# Substitutions in a minibinder against Lachnospiraceae thioredoxin

A phenylalanine, set in a loop among polar and acidic residues, is the only aromatic side chain at this site on Lachnospiraceae thioredoxin. A 70-residue minibinder faces the site with two helices and the loop between them. All structures and binding outcomes described here are computed and await experimental testing.

Target sequence: MAVRVSKTDFEEKVLKEKLPVLVDFYSDSCVACKKLAPVLGNAEDDYEDKIKVYKVNTNFDVELAEQYEVQANPTLILFKDGQAKDRKTGALKQAELNSWIEGLL

Starting binder: SERERLRREFERRLRFYMRYLMQVLQMMEENARNGGGEGPDSIPPEHLEAMLEASVRVITELVREYLAAQ

Folding the sequences together gives this model.
């Protein structure tokens, strides 16, 4: 299960991380976010030691949502070397997520 | 002009935060219709209140920053 990060630890856990970091921007009222959660859990297990996976609650950390221009939930953003490199919006199926991750490794 | 640029940026950011505030309002309205958040899948009322406070805080700061730049 992905660990939640907030504005206070985002720099250390996401921007300073050496591995690619996948961040799930979600809200508690979002059905597609709930569908995405188990897919992300599987990816966290399957790509252990190759990526880190975190989540951000956009209703609590609205400043992070604004900073990364997250206008729809869920939005997945991949970070490499402290920079947002790519993003996907909506609930991805497992094969889509895996293909996207592997294309960025 | 610089004043026009600052105003457009302020309005863009305000609209962004207002969208998130409207989401919180919708969640609170749904909770009220469903018996005050007592179900197993409901969002606890104290979490909704904290989300509301976060949205109001960031909007308040945005307005203050804009006015200070005048």
């Amino acid at each position: 299960m992905a660990v939640r990060v907030s504005k206070t630890d985002f720099e250390e856990k996401v921007l300073k991380e050496k591995l690619p970091v996948l961040v799930d921007f979600y809200s508690d009222s979002c059905v597609a976010c709930k569908k995405l959660a188990p897919v992300l859990g599987n990816a966290e297990d399957d790509y252990e030691d190759k990526i880190k996976v975190y989540k951000v609650n956009t209703n609590f950390d609205v400043e992070l949502a604004e900073q990364y221009e997250v206008q729809a939930n869920p939005t997945l953003i991949l970070f490499k070397d402290g920079q947002a490199k790519d993003r996907k919006t909506g609930a991805l199926k497992q094969a889509e997520l895996n293909s996207w991750i592997e294309g960025l490794l | 002009s610089e004043r026009e640029r600052l105003r457009r940026e302020f309005e863009r950011r305000l609209r962004f935060y207002m969208r998130y505030l409207m989401q919180v309002l919708q969640m609170m309205e749904e909770n009220a219709r469903n018996g005050g958040g007592e179900g197993p899948d409901s969002i606890p009322p104290e979490h909704l209140e904290a989300m509301l406070e976060a949205s109001v805080r960031v909007i308040t700061e945005l307005v203050r920053e804009y006015l200070a730049a005048q």

Each variant is compared with the parent, the best design up to that point, and its substitutions are carried forward only if it ranks better.

## Q23E

Q23E, in helix 1, is predicted to boost binding. Gln23 only grazes target Asn59 and Asn73, whereas Glu23 hydrogen-bonds to target Ser27, Ser29 and Asn59. A carboxylate probably suits this cluster of hydroxyl and amide donors. The substitution is kept.

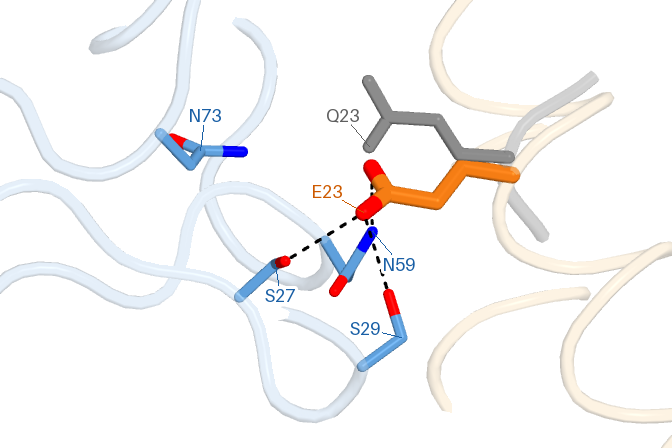
Q23E near target Ser27, Ser29 and Asn59, with the old side chain gray, the new one orange and target residues blue. These views use one predicted model apiece and draw its polar contacts as dashes; the discussion ignores those that don't recur across predictions.

## F16I

F16I ranks worse. In helix 1, Phe16 lies across target Ala65, Glu66, Glu69 and Val70, and with isoleucine the binder cannot be placed reliably. The smaller, branched side chain may cover too little of this surface in the present parent.

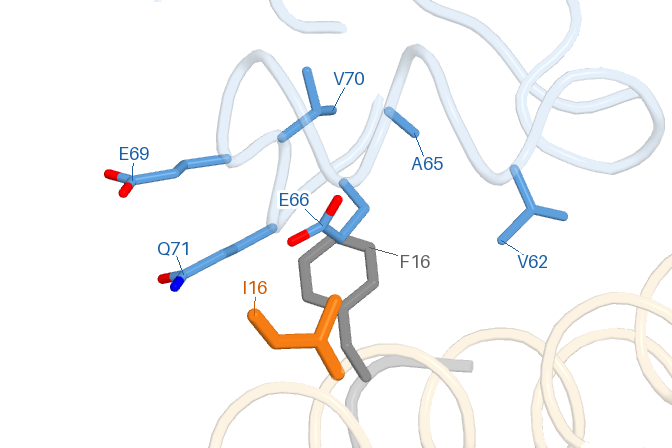
F16I beside target Ala65, Glu66, Glu69 and Val70.

## H47R

With H47R, the design is more likely to bind, by the model. His47, in helix 2, scarcely reaches target Phe60. Arg47 rests against that ring and forms a salt bridge with target Asp28, suggesting that both length and charge help. Binder Ala54 also gains contact with Phe60, while binder Val24 eases away from target Asn59. Arg47 is retained.

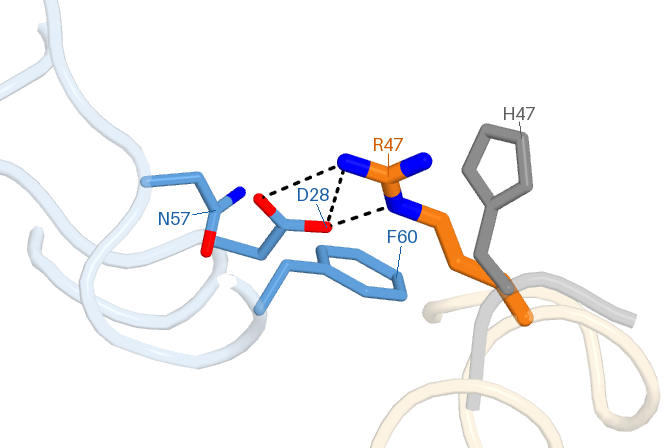
H47R with target Asp28, Asn57 and Phe60.

## E29A

E29A ranks better and joins the parent. Neither residue at this helix 1 position touches the target consistently, so contacts do not explain the gain. Alanine's preference for helices may contribute.

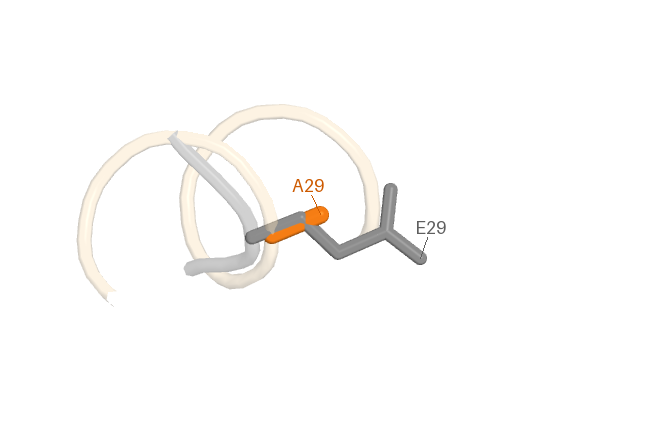
E29A, with no target residue close enough to draw.

## R13N, Y17F, R19Y and Y20H

Together, R13N, Y17F, R19Y and Y20H are predicted to diminish binding sharply. In the parent's helix 1, Arg13 pairs with target Glu66, Tyr17 lies on Val62 and Glu66, and Arg19 brushes Gln71. Binder Tyr20 covers target Thr58, Val62 and Ala65 and hydrogen-bonds to the Val70 backbone. The variant yields no dependable complex, and no single substitution can be blamed.

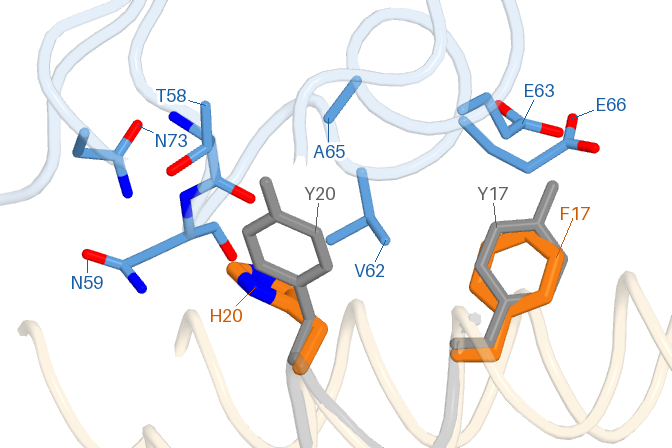
Y20H and Y17F laid onto the parent's pose, near target Thr58, Val62 and Glu66.

## V24N

V24N ranks far worse. In helix 1, Asn24 turns valine's faint contact with target Asn59 into a hydrogen bond. However, binder Glu23 loses its bonds to target Ser27 and Asn59, and binder Val58 leaves target Val62. The new bond appears to come at the expense of existing interactions.

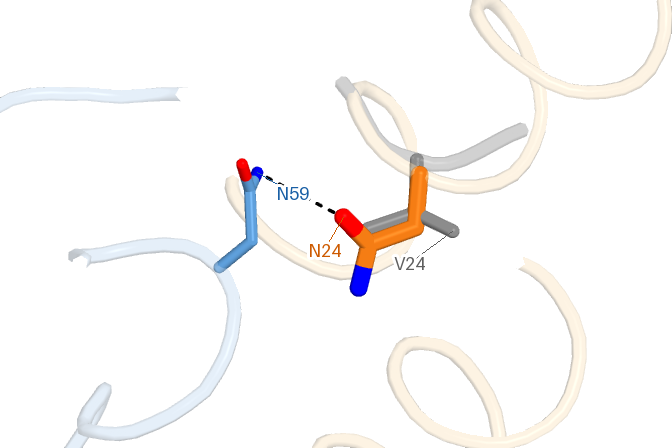
V24N next to target Asn59.

## R13Q, E23Y, V24Y and A50F

The variant carrying R13Q, E23Y, V24Y and A50F is much less likely to bind, by the model, and its placement is uncertain. It removes the charge that pairs with target Glu66 and the carboxylate bonded to target Ser27 and Asn59. Large rings also replace binder Val24 and Ala50, beside target Asn59 and Phe60 respectively. Lost polar contacts and crowding are both plausible causes.

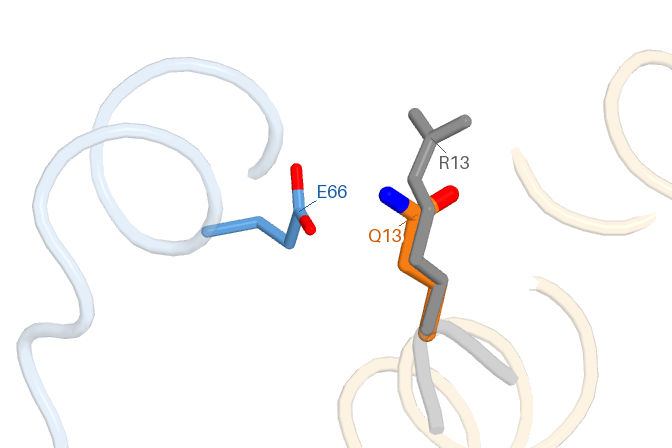
R13Q laid onto the parent's pose beside target Glu66.

## E61K

E61K is predicted to boost binding. Glu61, in helix 2, sits near the like charge of target Glu63, and Lys61 forms a salt bridge with it instead. Turning repulsion into attraction probably accounts for the gain, and the lysine is carried forward.

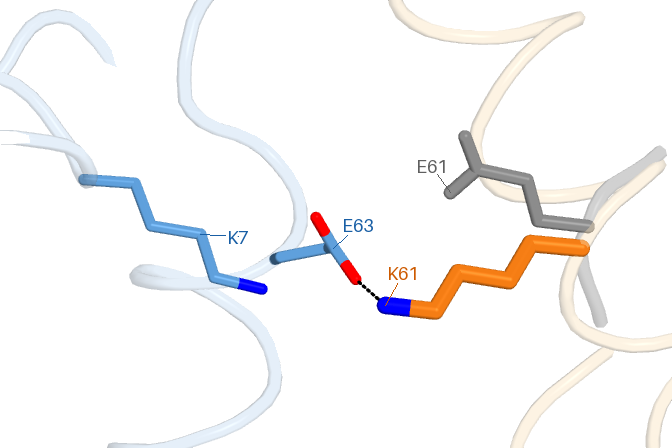
E61K with target Lys7 and Glu63.

## F16I with Arg47, Ala29 and Lys61

On the updated parent, F16I ranks far worse. Removing the ring that spans target Ala65, Glu66, Glu69 and Val70 again leaves no reliable binding mode. The substitutions gained since the earlier attempt do not appear to compensate.

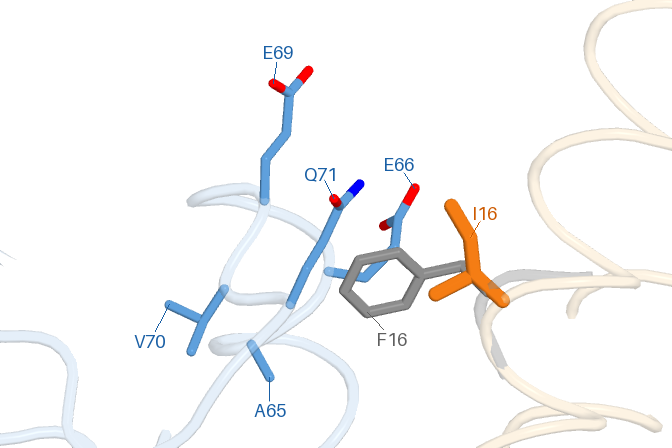
F16I laid onto the parent's pose against target Ala65, Glu66, Glu69 and Val70.

## F16V, I43H, A50W and A54Q

Combining F16V, I43H, A50W and A54Q greatly diminishes predicted binding. The binder loses the Phe16 ring, and its loop residue Ile43, which skims target Asp28, becomes histidine. Both helix 2 alanines lying against target Phe60 become bulkier. No trustworthy complex emerges, possibly because one patch is underfilled and another crowded.

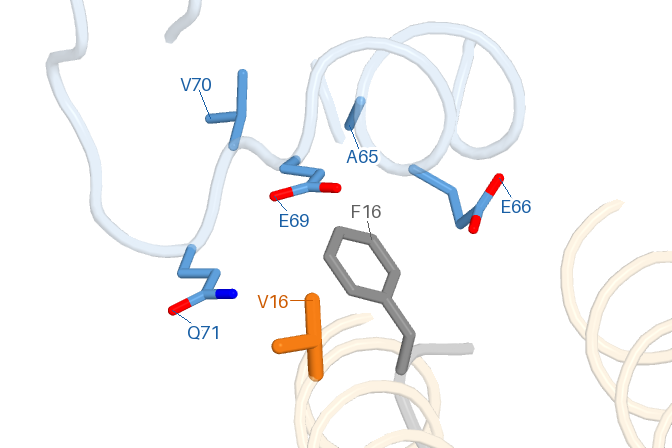
F16V near target Ala65, Glu66, Glu69 and Val70.

## Y17F

Y17F alone makes the design far less likely to bind, by the model. Phe17 still rests on target Val62 and Glu66 and adds Ala65, but the hydrogen bond to Glu66 is gone. The tyrosine hydroxyl therefore seems to matter more than the extra packing.

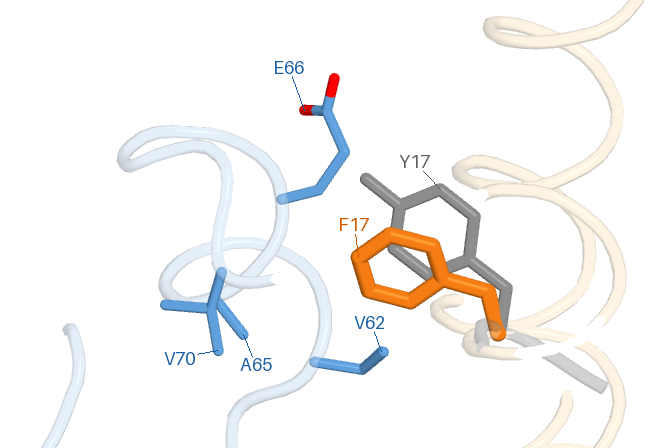
Y17F near target Val62, Ala65 and Glu66, with the parent laid onto the variant's pose.

## E38K

E38K leaves the ranking about the same and is not adopted. Neither side chain at this loop position has a lasting target contact, which may be why reversing the charge matters little.

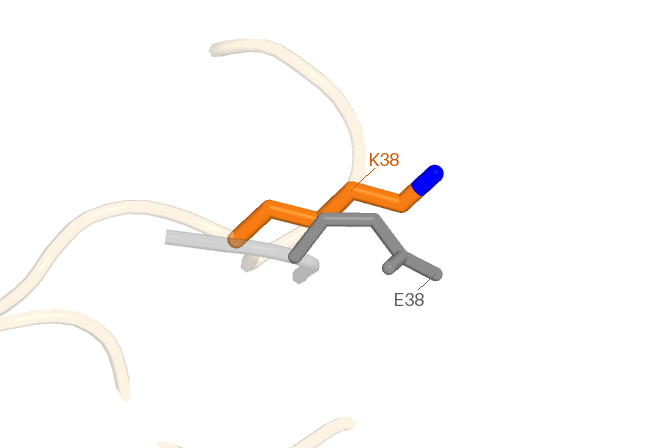
E38K, with no target residue within drawing distance.

## R12K, Y20H, E23S and S55I

The combination of R12K, Y20H, E23S and S55I ranks about level with the parent, which stays. Lys12 loses a marginal contact with target Glu66. His20 keeps target Val62 but gives up Thr58, Ala65 and the Val70 backbone bond, and Ser23 lacks the parent's bonds to target Ser27 and Ser29. In helix 2, Ile55 sits against target Val62 more fully than serine does. That nonpolar contact may offset the losses, or the lost contacts may be dispensable here.

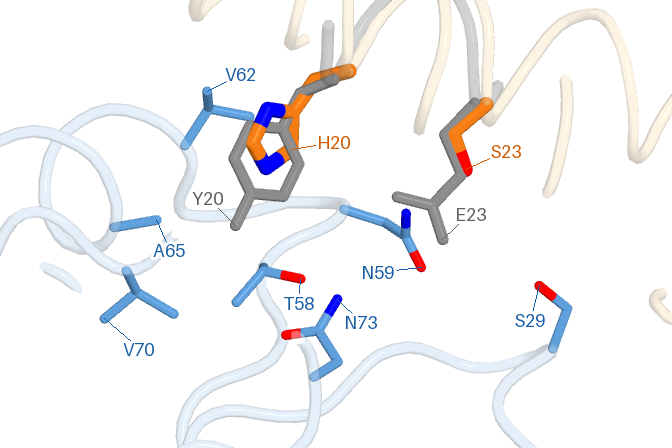
Y20H and E23S with target Ser29, Thr58, Val62 and Val70.

## R47H

The reversion R47H ranks worse. Histidine loses the salt bridge to target Asp28 and most of the contact with Phe60, supporting the earlier reading that a long, positive side chain suits this position.

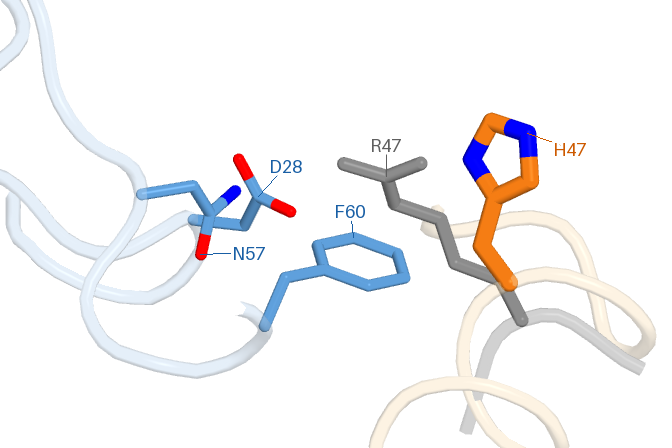
R47H beside target Asp28 and Phe60.

## V24L

V24L is predicted to diminish binding. Although larger, Leu24 loses valine's light contact with target Asn59, and binder Glu23 loses its bond to target Ser29. As with V24N, the cost may lie in disturbing the neighboring hydrogen bonds.

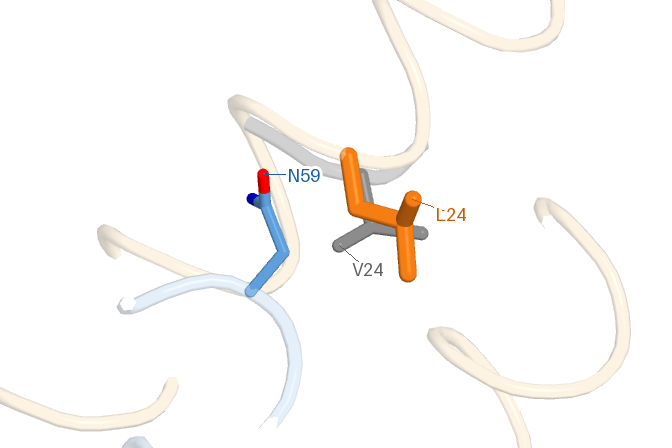
V24L near target Asn59.

## R47P

R47P ranks far worse. Like histidine, proline forms no salt bridge with target Asp28 and hardly meets Phe60. Its constrained backbone may also distort helix 2, which could explain the larger penalty.

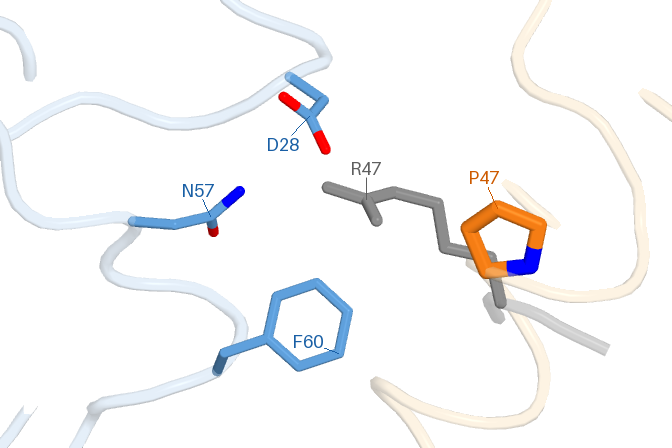
R47P with target Asp28 and Phe60.

## F16I, Y20L, E38K and S42Q

With F16I, Y20L, E38K and S42Q, the design is more likely to bind, by the model, and all four are kept. Ile16 retains only target Glu66 and Glu69, while Leu20 retains only target Val62. Lys38 and Gln42, in the binder loop, make no stable target contact, like the residues they replace.

Elsewhere, binder Arg12 gains salt bridges to target Glu66 and Glu69, and binder Arg19 takes over from Tyr20 in bonding to the target Val70 backbone. Binder Glu23 loses its bond to target Ser29. Since F16I alone ranks worse, its effect evidently depends on context. Shrinking both rings may let helix 1 settle so that its arginines engage, although no variant isolates the cause.

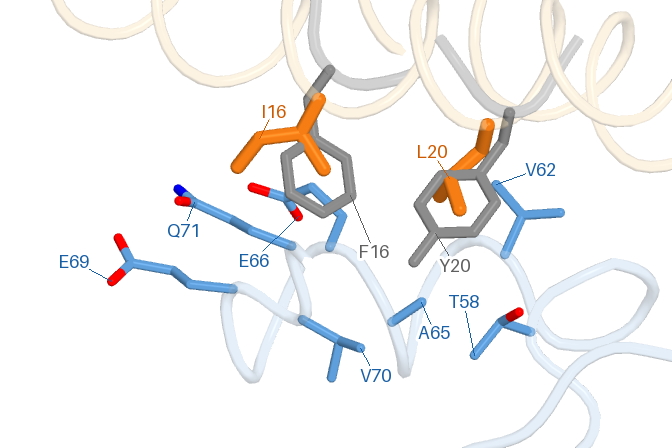
Y20L and F16I with target Val62, Glu66, Glu69 and Val70.

## Y17R

Y17R is predicted to diminish binding greatly. Tyr17 lies on target Val62 and Glu66 and hydrogen-bonds to the latter, whereas the arginine variant has no well-defined position on the target. Together with Y17F, this suggests that the position needs both ring and hydroxyl, and that positive charge is no substitute.

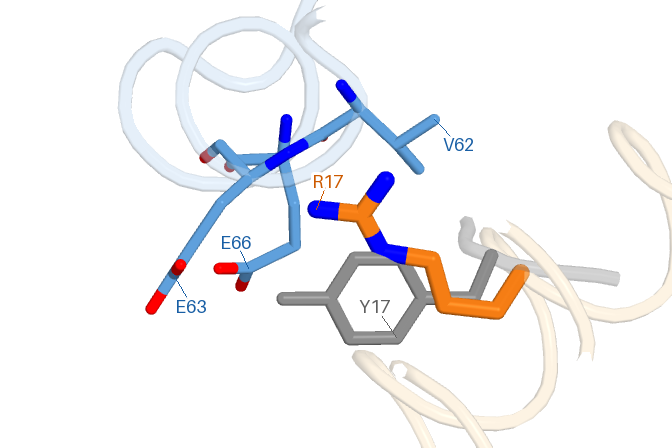
Y17R laid onto the parent's pose near target Val62, Glu63 and Glu66.

## Final design and site preferences

The best design carries F16I, Y20L, Q23E, E29A, E38K, S42Q, H47R and E61K. It ranks far better than the starting binder, and its interface is predicted with confidence.

Final binder: SERERLRREFERRLRIYMRLLMEVLQMMAENARNGGGKGPDQIPPERLEAMLEASVRVITKLVREYLAAQ

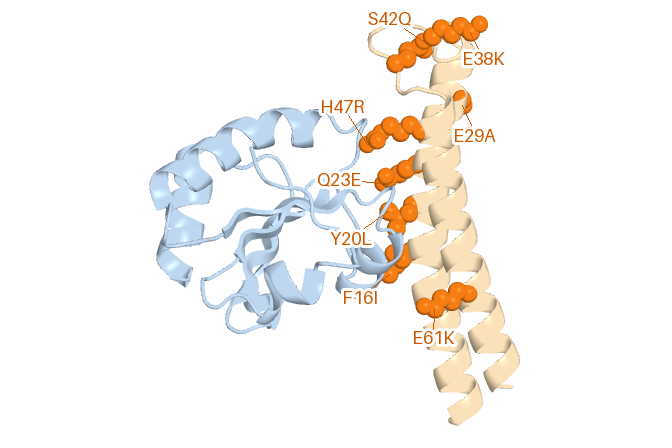
The final complex, with the target pale blue, the binder pale orange and side chains that differ from the start as orange spheres.

The predictions favor a binder that meets the target's acidic residues with positive side chains: Arg47 at Asp28, Lys61 at Glu63, Arg13 at Glu66, and Arg12 at Glu66 and Glu69. Single substitutions support the first two. Between these charges, binder Tyr17 supplies a ring for target Val62 and a hydroxyl for Glu66. Binder Ala50 and Met51 cover target Phe60, and binder Leu20 and Val58 cover target Val62.

Glutamate is favored over glutamine at binder position 23, near target Asn59, although serine is tolerated in one combination. Positions 16 and 20 accept either the original aromatic pair or, with the accompanying loop substitutions, isoleucine and leucine. The predictions disfavor shrinking Phe16 alone, replacing Tyr17 or Arg47, exchanging Val24 for asparagine or leucine, and placing an acid opposite target Glu63. Bulky rings at binder position 50 are also suspect, though they appear only alongside other substitutions.